Side-chain replacements in a nanobody against a CRM domain protein

The surface this nanobody covers, on a CRM domain-containing protein from Bacilli, is made of two helical stretches and their neighboring loops. Acidic side chains dominate it, interspersed with lysines and a few hydrophobic groups. All structures and binding outcomes here are computed predictions, and none comes from an experiment.

Target sequence: MNLTGKQKRFLRSKAHHLNPIFQIGKNGLNKEVIVQINEALEKRELIKVGLLQNTDEVAQDVADALEKEIGCNAVQVIGRVIVLFKKSNQEKYQRISTEIPRAK

Starting nanobody: QVQLVESGGGLVQPRGSLRLSCAASGFTLSRYHVSWYRQAPGKEREMVSTIFKGVKLENYSDSVKGRFTISRDNAKNTVYLHMNSLKPEDTAVYYCNADRGPDNPWGQGTQVTVSS

A model of the two together, with the target as the first chain:
């Protein structure tokens, strides 16, 4: 999904008080973590993922890999925290995506 | 000039092996995700395998999982597809592609033919 700058700012605001629900540690990004992240995005649409200090992987590279593998948007990468958005395929979970400011 | 060149294809017997190469010139391949695709006659092009930049992650389609291995040699600016236990249904033209954005280059492809 191509997000405008306005849409990204909205999503960052909605994410401000979220806590990371996944931590990526020494073993780095792997298939099991990716499946879990994708499942969480389906239900929540907007989540935070953190990288522990002991990971060798860089947050931006992890964000880029997640975008490619899952088809989500990394709307913010600050330090070791990544904010991810993906519109749910199920209407009953489409709460954040229905609130996004419309593109002009 | 930015270019990707696939090589290593050929005619092989069933259960045989091949190593395909994807060599880049004009840009640093390790800065990008690199994927192998294949297209058989009359079929849609399908993703085969991806090697991700910056993380220790590879992906494989279900049809090749356990038989194919993708790898990267940054010193040679090259990505490989190691194909084992080849089947006639693996017959296709194989392409590599680096995810560089809107002007993403495609190579000419390399033909893999597995005799039936």
């Amino acid at each position: 999904m191509n997000l405008t700058g306005k849409q990204k700012r909205f999503l960052r605001s909605k994410a401000h008080h979220l806590n990371p629900i996944f931590q990526i540690g020494k073993n780095g990004l792997n298939k099991e973590v990716i499946v879990q992240i994708n499942e969480a995005l389906e239900k929540r649409e907007l989540i935070k993922v953190g990288l522990l200090q002991n990971t060798d992987e860089v947050a931006q590279d992890v964000a880029d890999a997640l975008e490619k593998e899952i088809g989500c948007n990394a709307v913010q990468v600050i330090g070791r925290v990544i904010v991810l958005f993906k519109k749910s395929n199920q209407e009953k979970y489409q709460r954040i995506s229905t609130e996004i400011p419309r593109a002009k | 000039q930015v270019q990707l060149v696939e090589s290593g294809g050929g005619l092989v017997q069933p259960r045989g092996s091949l190593r395909l190469s994807c060599a880049a010139s004009g840009f640093t391949l390790s800065r990008y995700h690199v994927s192998w695709y294949r297209q058989a006659p009359g079929k849609e092009r399908e993703m085969v395998s991806t090697i991700f930049k910056g993380v220790k992650l590879e992906n494989y389609s279900d049809s090749v999982k356990g038989r194919f291995t993708i790898s990267r040699d940054n010193a040679k600016n090259t990505v490989y597809l190691h194909m084992n236990s080849l089947k006639p249904e693996d017959t296709a033209v194989y392409y590599c592609n680096a995810d560089r954005g809107p002007d993403n280059p495609w190579g000419q492809g390399t033909q893999v033919t597995v005799s039936s």

Numbering runs sequentially along each chain rather than following an antibody scheme. The binder works mainly through CDR2, with help from H33 in CDR1 and D99 in CDR3. Every replacement is in the binder and is made on the current lead, initially the starting nanobody. Replacements are tested in pairs, so explanations are inferences and neither member can take sole credit or blame.

Variant 1 is G54K/L57F. In CDR2, G54 only grazes target E57 and D61, while L57 rests against target N30 and I34. True or false: binding changes very little? Prediction: false; binding deteriorates, and the model finds no reliable pose. Lysine seems suited to the acidic neighbors, but the loop may need glycine's flexibility.

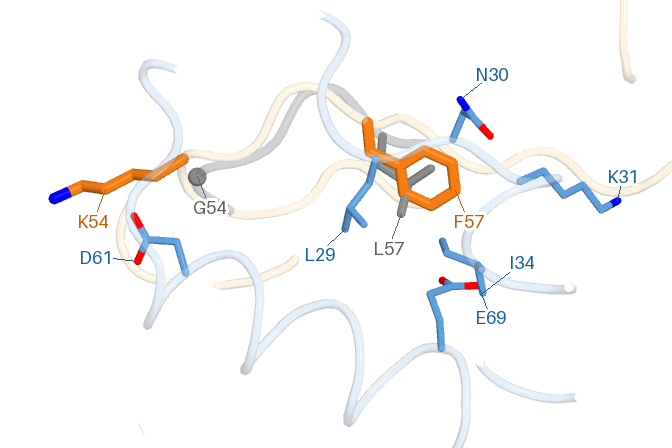
G54K/L57F near target N30, I34 and D61, with old side chains gray, new ones orange and target residues blue. These views use one predicted model apiece and draw its polar contacts as dashes; the discussion ignores those that don't recur across predictions.

Variant 2 is L57N/N59Q, again in CDR2. L57 lies against target N30 and I34, and N59 hydrogen-bonds to target K31 and E69. Does this strengthen or weaken binding? Prediction: it weakens binding greatly, leaving placement uncertain. Asparagine offers I34 little hydrophobic surface, and glutamine may overshoot the hydrogen-bond partners.

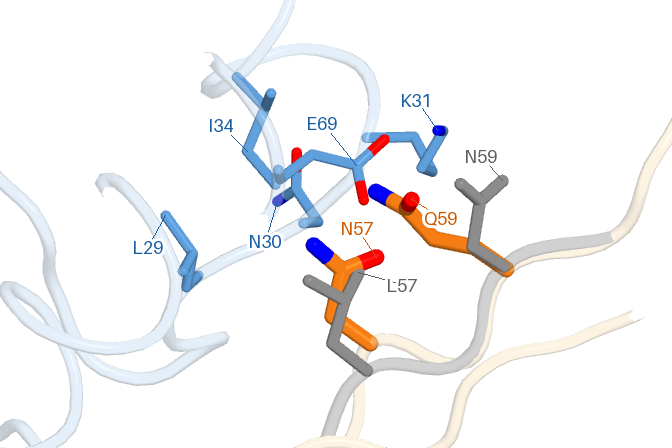
L57N/N59Q, overlaid on the lead's pose, near target K31, I34 and E69.

Variant 3 is F52R/G54L. The CDR2 ring of F52 sits against target A65, K68 and E69, while G54 skims E57 and D61. Would the binder hold on more firmly? Prediction: no, far less firmly, with no dependable pose. Arginine puts positive charge beside K68, and leucine may strain the loop.

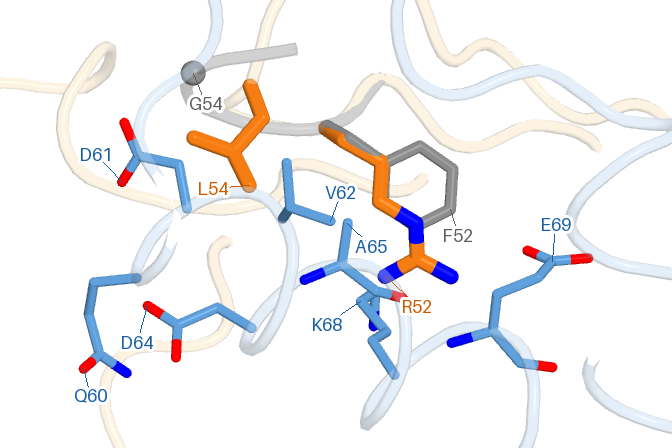
F52R/G54L, overlaid on the lead's pose, near target D61, A65, K68 and E69.

Variant 4 is V55M/N59R. V55, in CDR2, nestles against target E57, D61 and V62, and N59 links target K31 and E69. True or false: binding stays much the same? Prediction: false; it deteriorates sharply, and the pose is unresolved. Methionine may fit less snugly than branched valine, and arginine could repel K31.

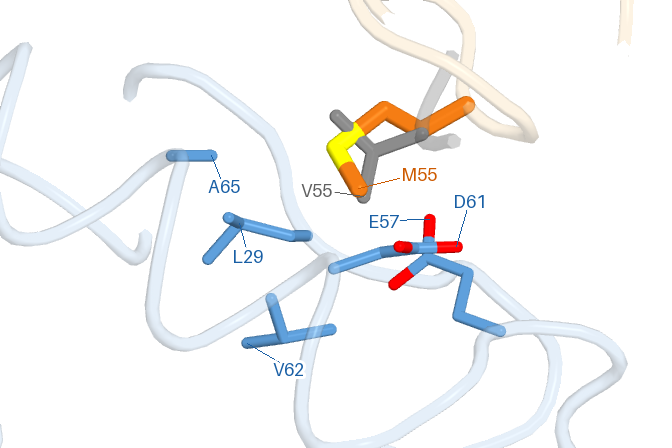
V55M near target E57, D61 and V62.

Variant 5 is S35I/L57Q. S35, in CDR1, lightly brushes target K68, and L57 meets target N30 and I34. Is binding stronger or weaker? Prediction: much weaker, without a trustworthy pose. Glutamine is probably a poor partner for I34, and isoleucine may crowd the space near K68.

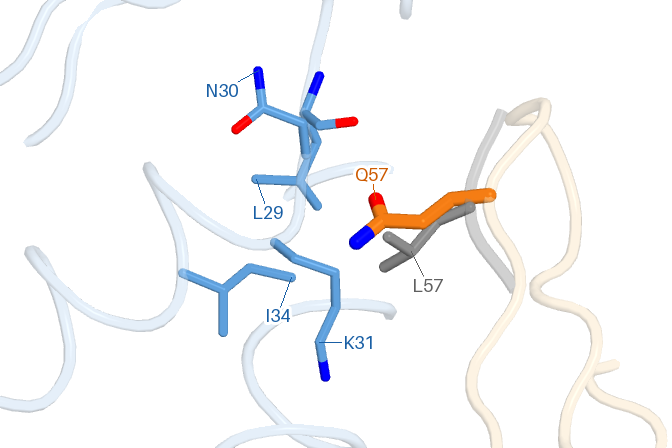
L57Q, overlaid on the lead's pose, near target N30 and I34.

Variant 6 is H33W/E58D. H33 leans on target D64 and K68, while E58, in CDR2, hardly reaches target K31. Would the grip be firmer? Prediction: no, much looser, and no convincing complex emerges. Tryptophan may be too large for histidine's place, although the shorter acid could also matter.

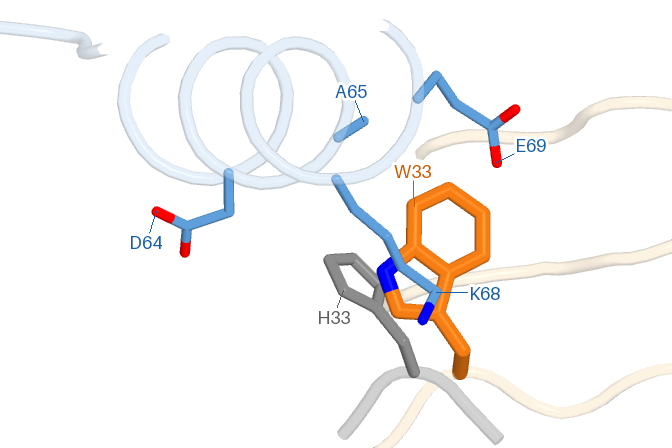
H33W near target D64, A65, K68 and E69.

Variant 7 is F52W/G54L. F52 covers target A65, K68 and E69, and G54 has only glancing contact with E57 and D61. True or false: this makes little difference to binding? Prediction: false; binding falls steeply, with no secure pose. Keeping an aromatic ring is not enough here, perhaps because of its added bulk or the leucine shared with variant 3.

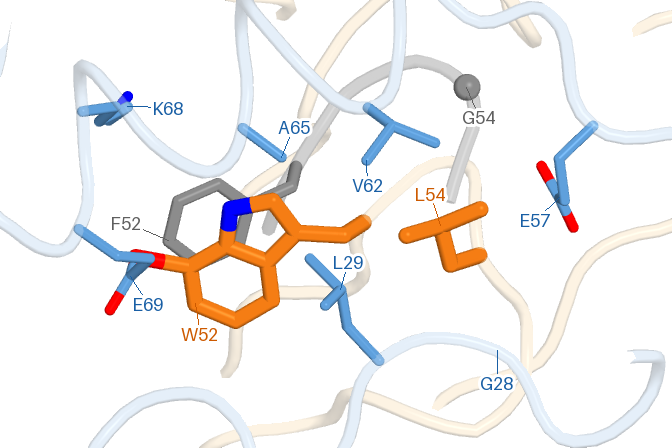
F52W/G54L near target E57, A65, K68 and E69.

Variant 8 is K53R/L57I. K53, in CDR2, forms salt bridges with target D61 and D64, and L57 touches target N30 and I34. Does binding strengthen or weaken? Prediction: it weakens greatly, and the binder cannot be placed reliably. Charge and hydrophobicity are both preserved, so side-chain shape may matter, though the contacts offer no explanation.

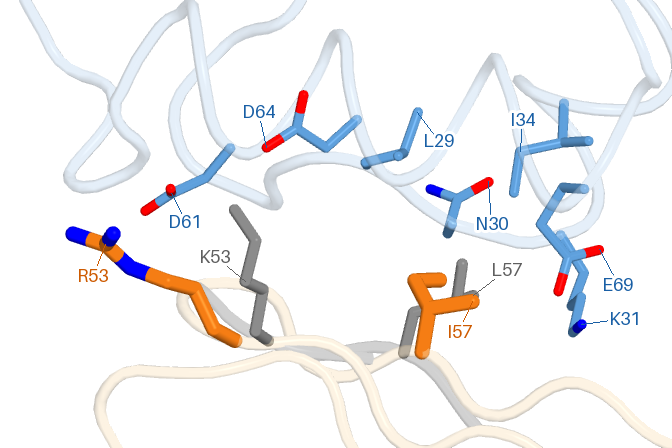
K53R/L57I near target N30, I34, D61 and D64.

Variant 9 is K53W/G54R. K53 pairs with target D61 and D64, and G54 sits at the fringe of E57 and D61. Would the binder hold more tightly? Prediction: no, far less tightly, with its position in doubt. Tryptophan cannot form salt bridges, and a positive charge one position along apparently does not compensate.

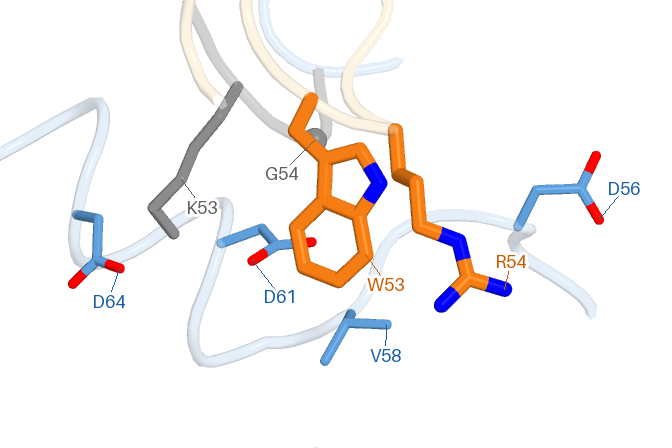
K53W/G54R near target D56, D61 and D64.

Variant 10 is L57Y/N59H. L57 contacts target N30 and I34, and N59 hydrogen-bonds to target K31 and E69. True or false: binding hardly changes? Prediction: false; binding improves, and this becomes the current lead. Y57 spreads across target L29, N30, K31, I34 and E69, and hydrogen-bonds to E69. H59 keeps a bond to E69 and touches K68, but loses K31.

Elsewhere, binder H33 trades target K68 for D61 and a hydrogen bond to D64, F52 leaves E69, and K53 lies closer against D61 while losing its D64 salt bridge. Tyrosine plausibly suits this mixed patch by combining a broad ring with a hydroxyl, which the phenylalanine of variant 1 lacks.

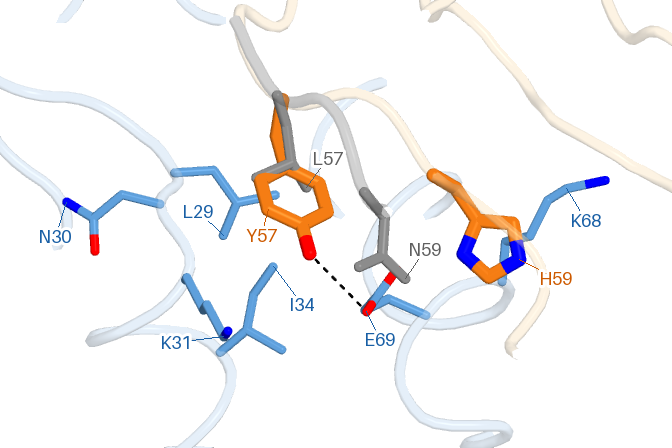
L57Y/N59H near target L29, N30, K31, I34, K68 and E69.

Variant 11 is F52Y/Y57R. F52 now rests on target A65 and K68, and Y57 spans L29, N30, K31 and I34 while bonding to E69. Is binding strengthened or weakened? Prediction: greatly weakened, with no credible pose. Arginine gives up the ring and brings like charge toward K31, and there may be no room for a hydroxyl at 52.

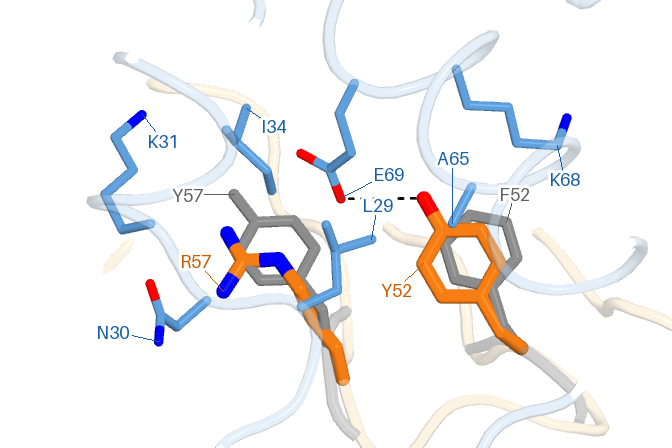
F52Y/Y57R near target K31, I34, A65, K68 and E69.

Variant 12 is F52I/K53H. F52 lies on target A65 and K68, and K53 makes a salt bridge with target D61. Would the hold be firmer? Prediction: no, much weaker, and the pose is uncertain. Isoleucine lacks a flat face, while histidine, shorter than lysine and mostly neutral, probably cannot replace the ion pair.

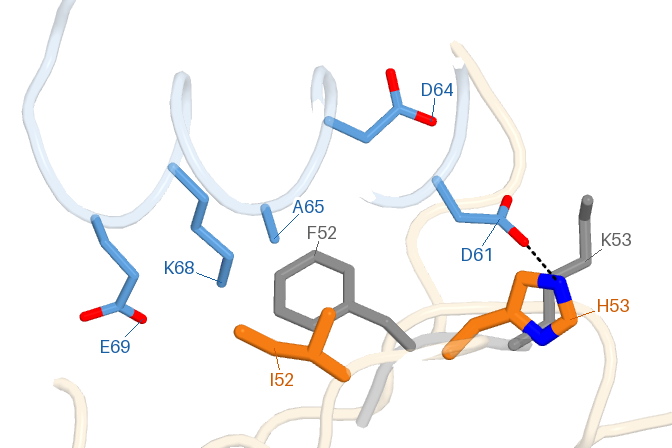
F52I/K53H near target D61, D64, A65 and K68.

Variant 13 is E58I/D99E. Neither old residue has a steady target contact in the current lead, although D99 paired with target K68 at the start. True or false: binding is little affected? Prediction: false; binding improves, and both replacements carry forward. E99 forms a salt bridge with K68, probably thanks to its extra methylene. I58 makes no lasting contact, so any contribution from it is unexplained.

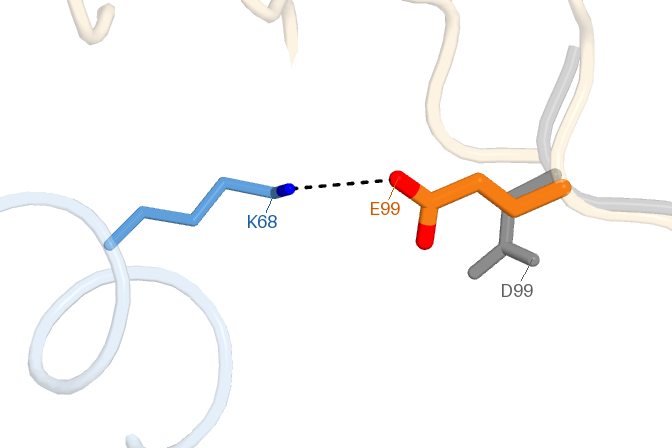
D99E near target K68.

Variant 14 is V55I/H59N. V55 touches target L29, E57, D61 and V62, and H59 touches K68 and hydrogen-bonds to E69. Does this strengthen or weaken binding? Prediction: it strengthens binding, giving a new lead. I55 keeps E57, D61 and V62, though not L29, and the restored N59 again bonds to both K31 and E69.

Binder K56 gains a hydrogen bond to the backbone of target K26, and F52 regains E69. H33 returns to K68, giving up D61 and its bond to D64, and K53 packs less against D61. Isoleucine may fill its site better while staying branched, and asparagine's amide can serve a lysine and a glutamate at once.

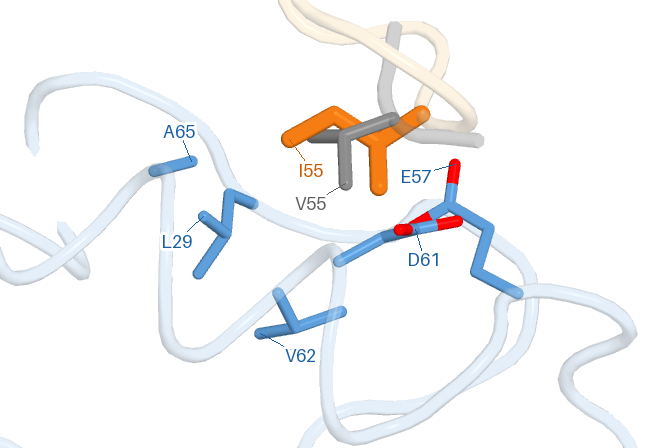
V55I near target L29, E57, D61 and V62.

Variant 15 is H33L/P102S. H33 sits against target D64 and K68, while P102, in CDR3, has no regular target contact. Would the binder hold on more firmly? Prediction: no, far less firmly, and the lead stands. The pose shifts, and neither new residue steadily touches the target. Binder T50 loses target K68, and binder K56 loses N27. Histidine's small polar ring may help seat the binder, or proline may brace CDR3.

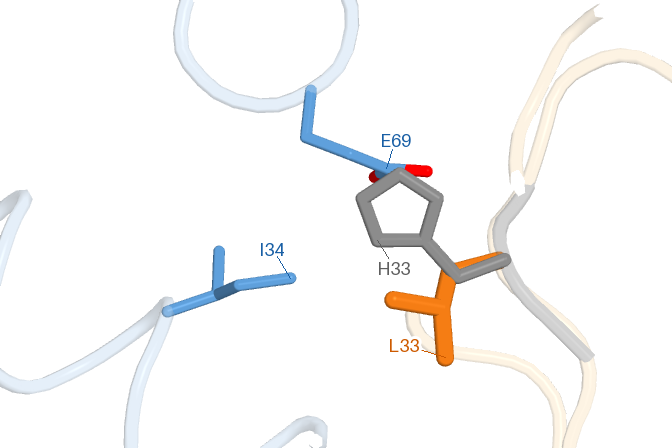
H33L near target I34 and E69, with the previous binder overlaid on the variant's pose.

Variant 16 is S35E/G54N. S35 just reaches target K68, and G54 just reaches E57 and D61. True or false: binding changes very little? Prediction: false; it deteriorates, so the lead is unchanged. Yet E35 makes a salt bridge with K68, and N54 hydrogen-bonds to D61. These gains do not explain the result. Burying a charge near binder E99, or losing glycine's flexibility, may cost more than they return.

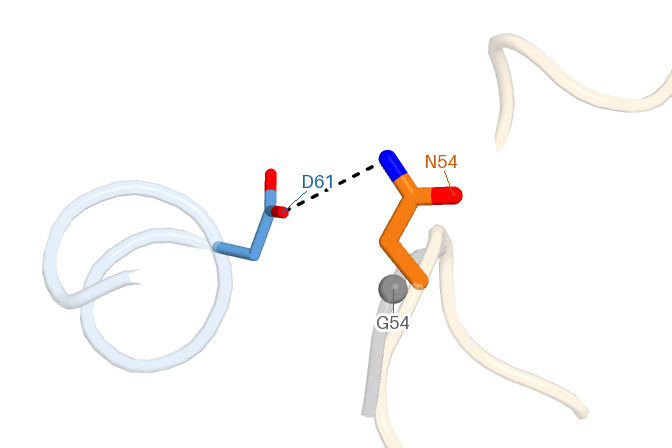
G54N near target D61.

Variant 17 is F52G/I55F. F52 lies across target A65, K68 and E69, and I55 fits against E57, D61 and V62. Is binding stronger or weaker? Prediction: much weaker, with no reliable pose. Glycine removes the ring's packing surface, and phenylalanine may overfill the site at 55.

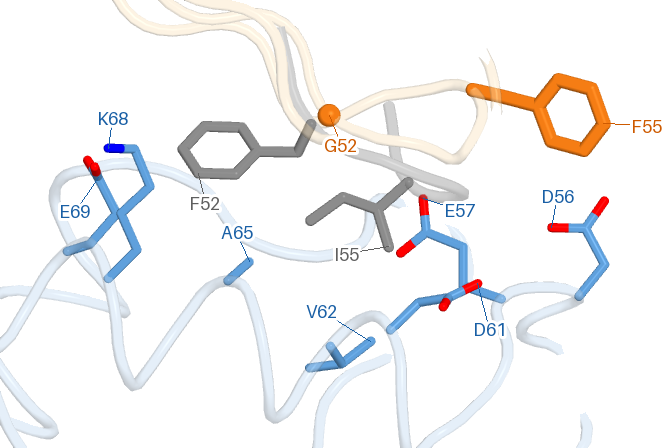
F52G/I55F, overlaid on the lead's pose, near target E57, D61, V62, A65 and K68.

The best design overall is variant 14, which differs from the start by V55I/L57Y/E58I/D99E. Its predicted binding is far better than the starting nanobody's, although the modelled interface is only moderately certain.

Final nanobody: QVQLVESGGGLVQPRGSLRLSCAASGFTLSRYHVSWYRQAPGKEREMVSTIFKGIKYINYSDSVKGRFTISRDNAKNTVYLHMNSLKPEDTAVYYCNAERGPDNPWGQGTQVTVSS

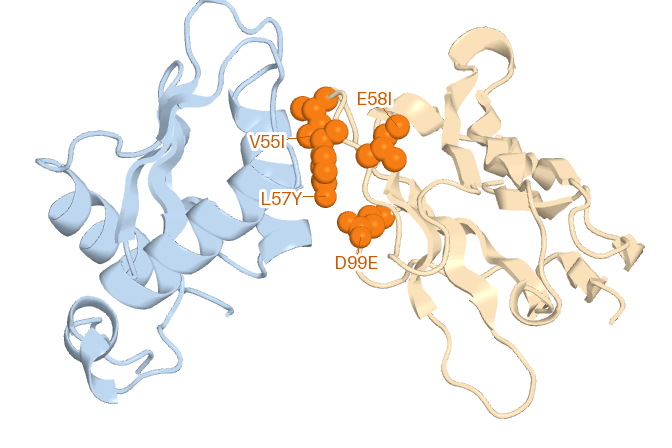
The whole final complex, with the target pale blue, the binder pale orange and side chains that differ from the start as orange spheres.

For this target, the predictions favor a closely fitted CDR2. That means tyrosine at binder position 57 to cover target L29, N30, K31 and I34 and bond to E69, a branched hydrophobic residue at 55 against V62, and phenylalanine at 52 over A65 and K68. Around these, binder K53 pairs with target D61 and D64, binder K56 engages E57 and the K26 loop, and N59 links K31 and E69, with the backbone of framework Y60 also bonding to K31. Target K68 is met by binder H33, T50 and a glutamate long enough to reach from 99.

The predictions discourage replacing binder H33, S35, F52, K53 or G54, placing methionine or phenylalanine at 55, putting amides or arginine at 57, and using glutamine or arginine at 59. Each warning rests on paired replacements, but together they suggest that fit matters more here than added bulk or extra contacts.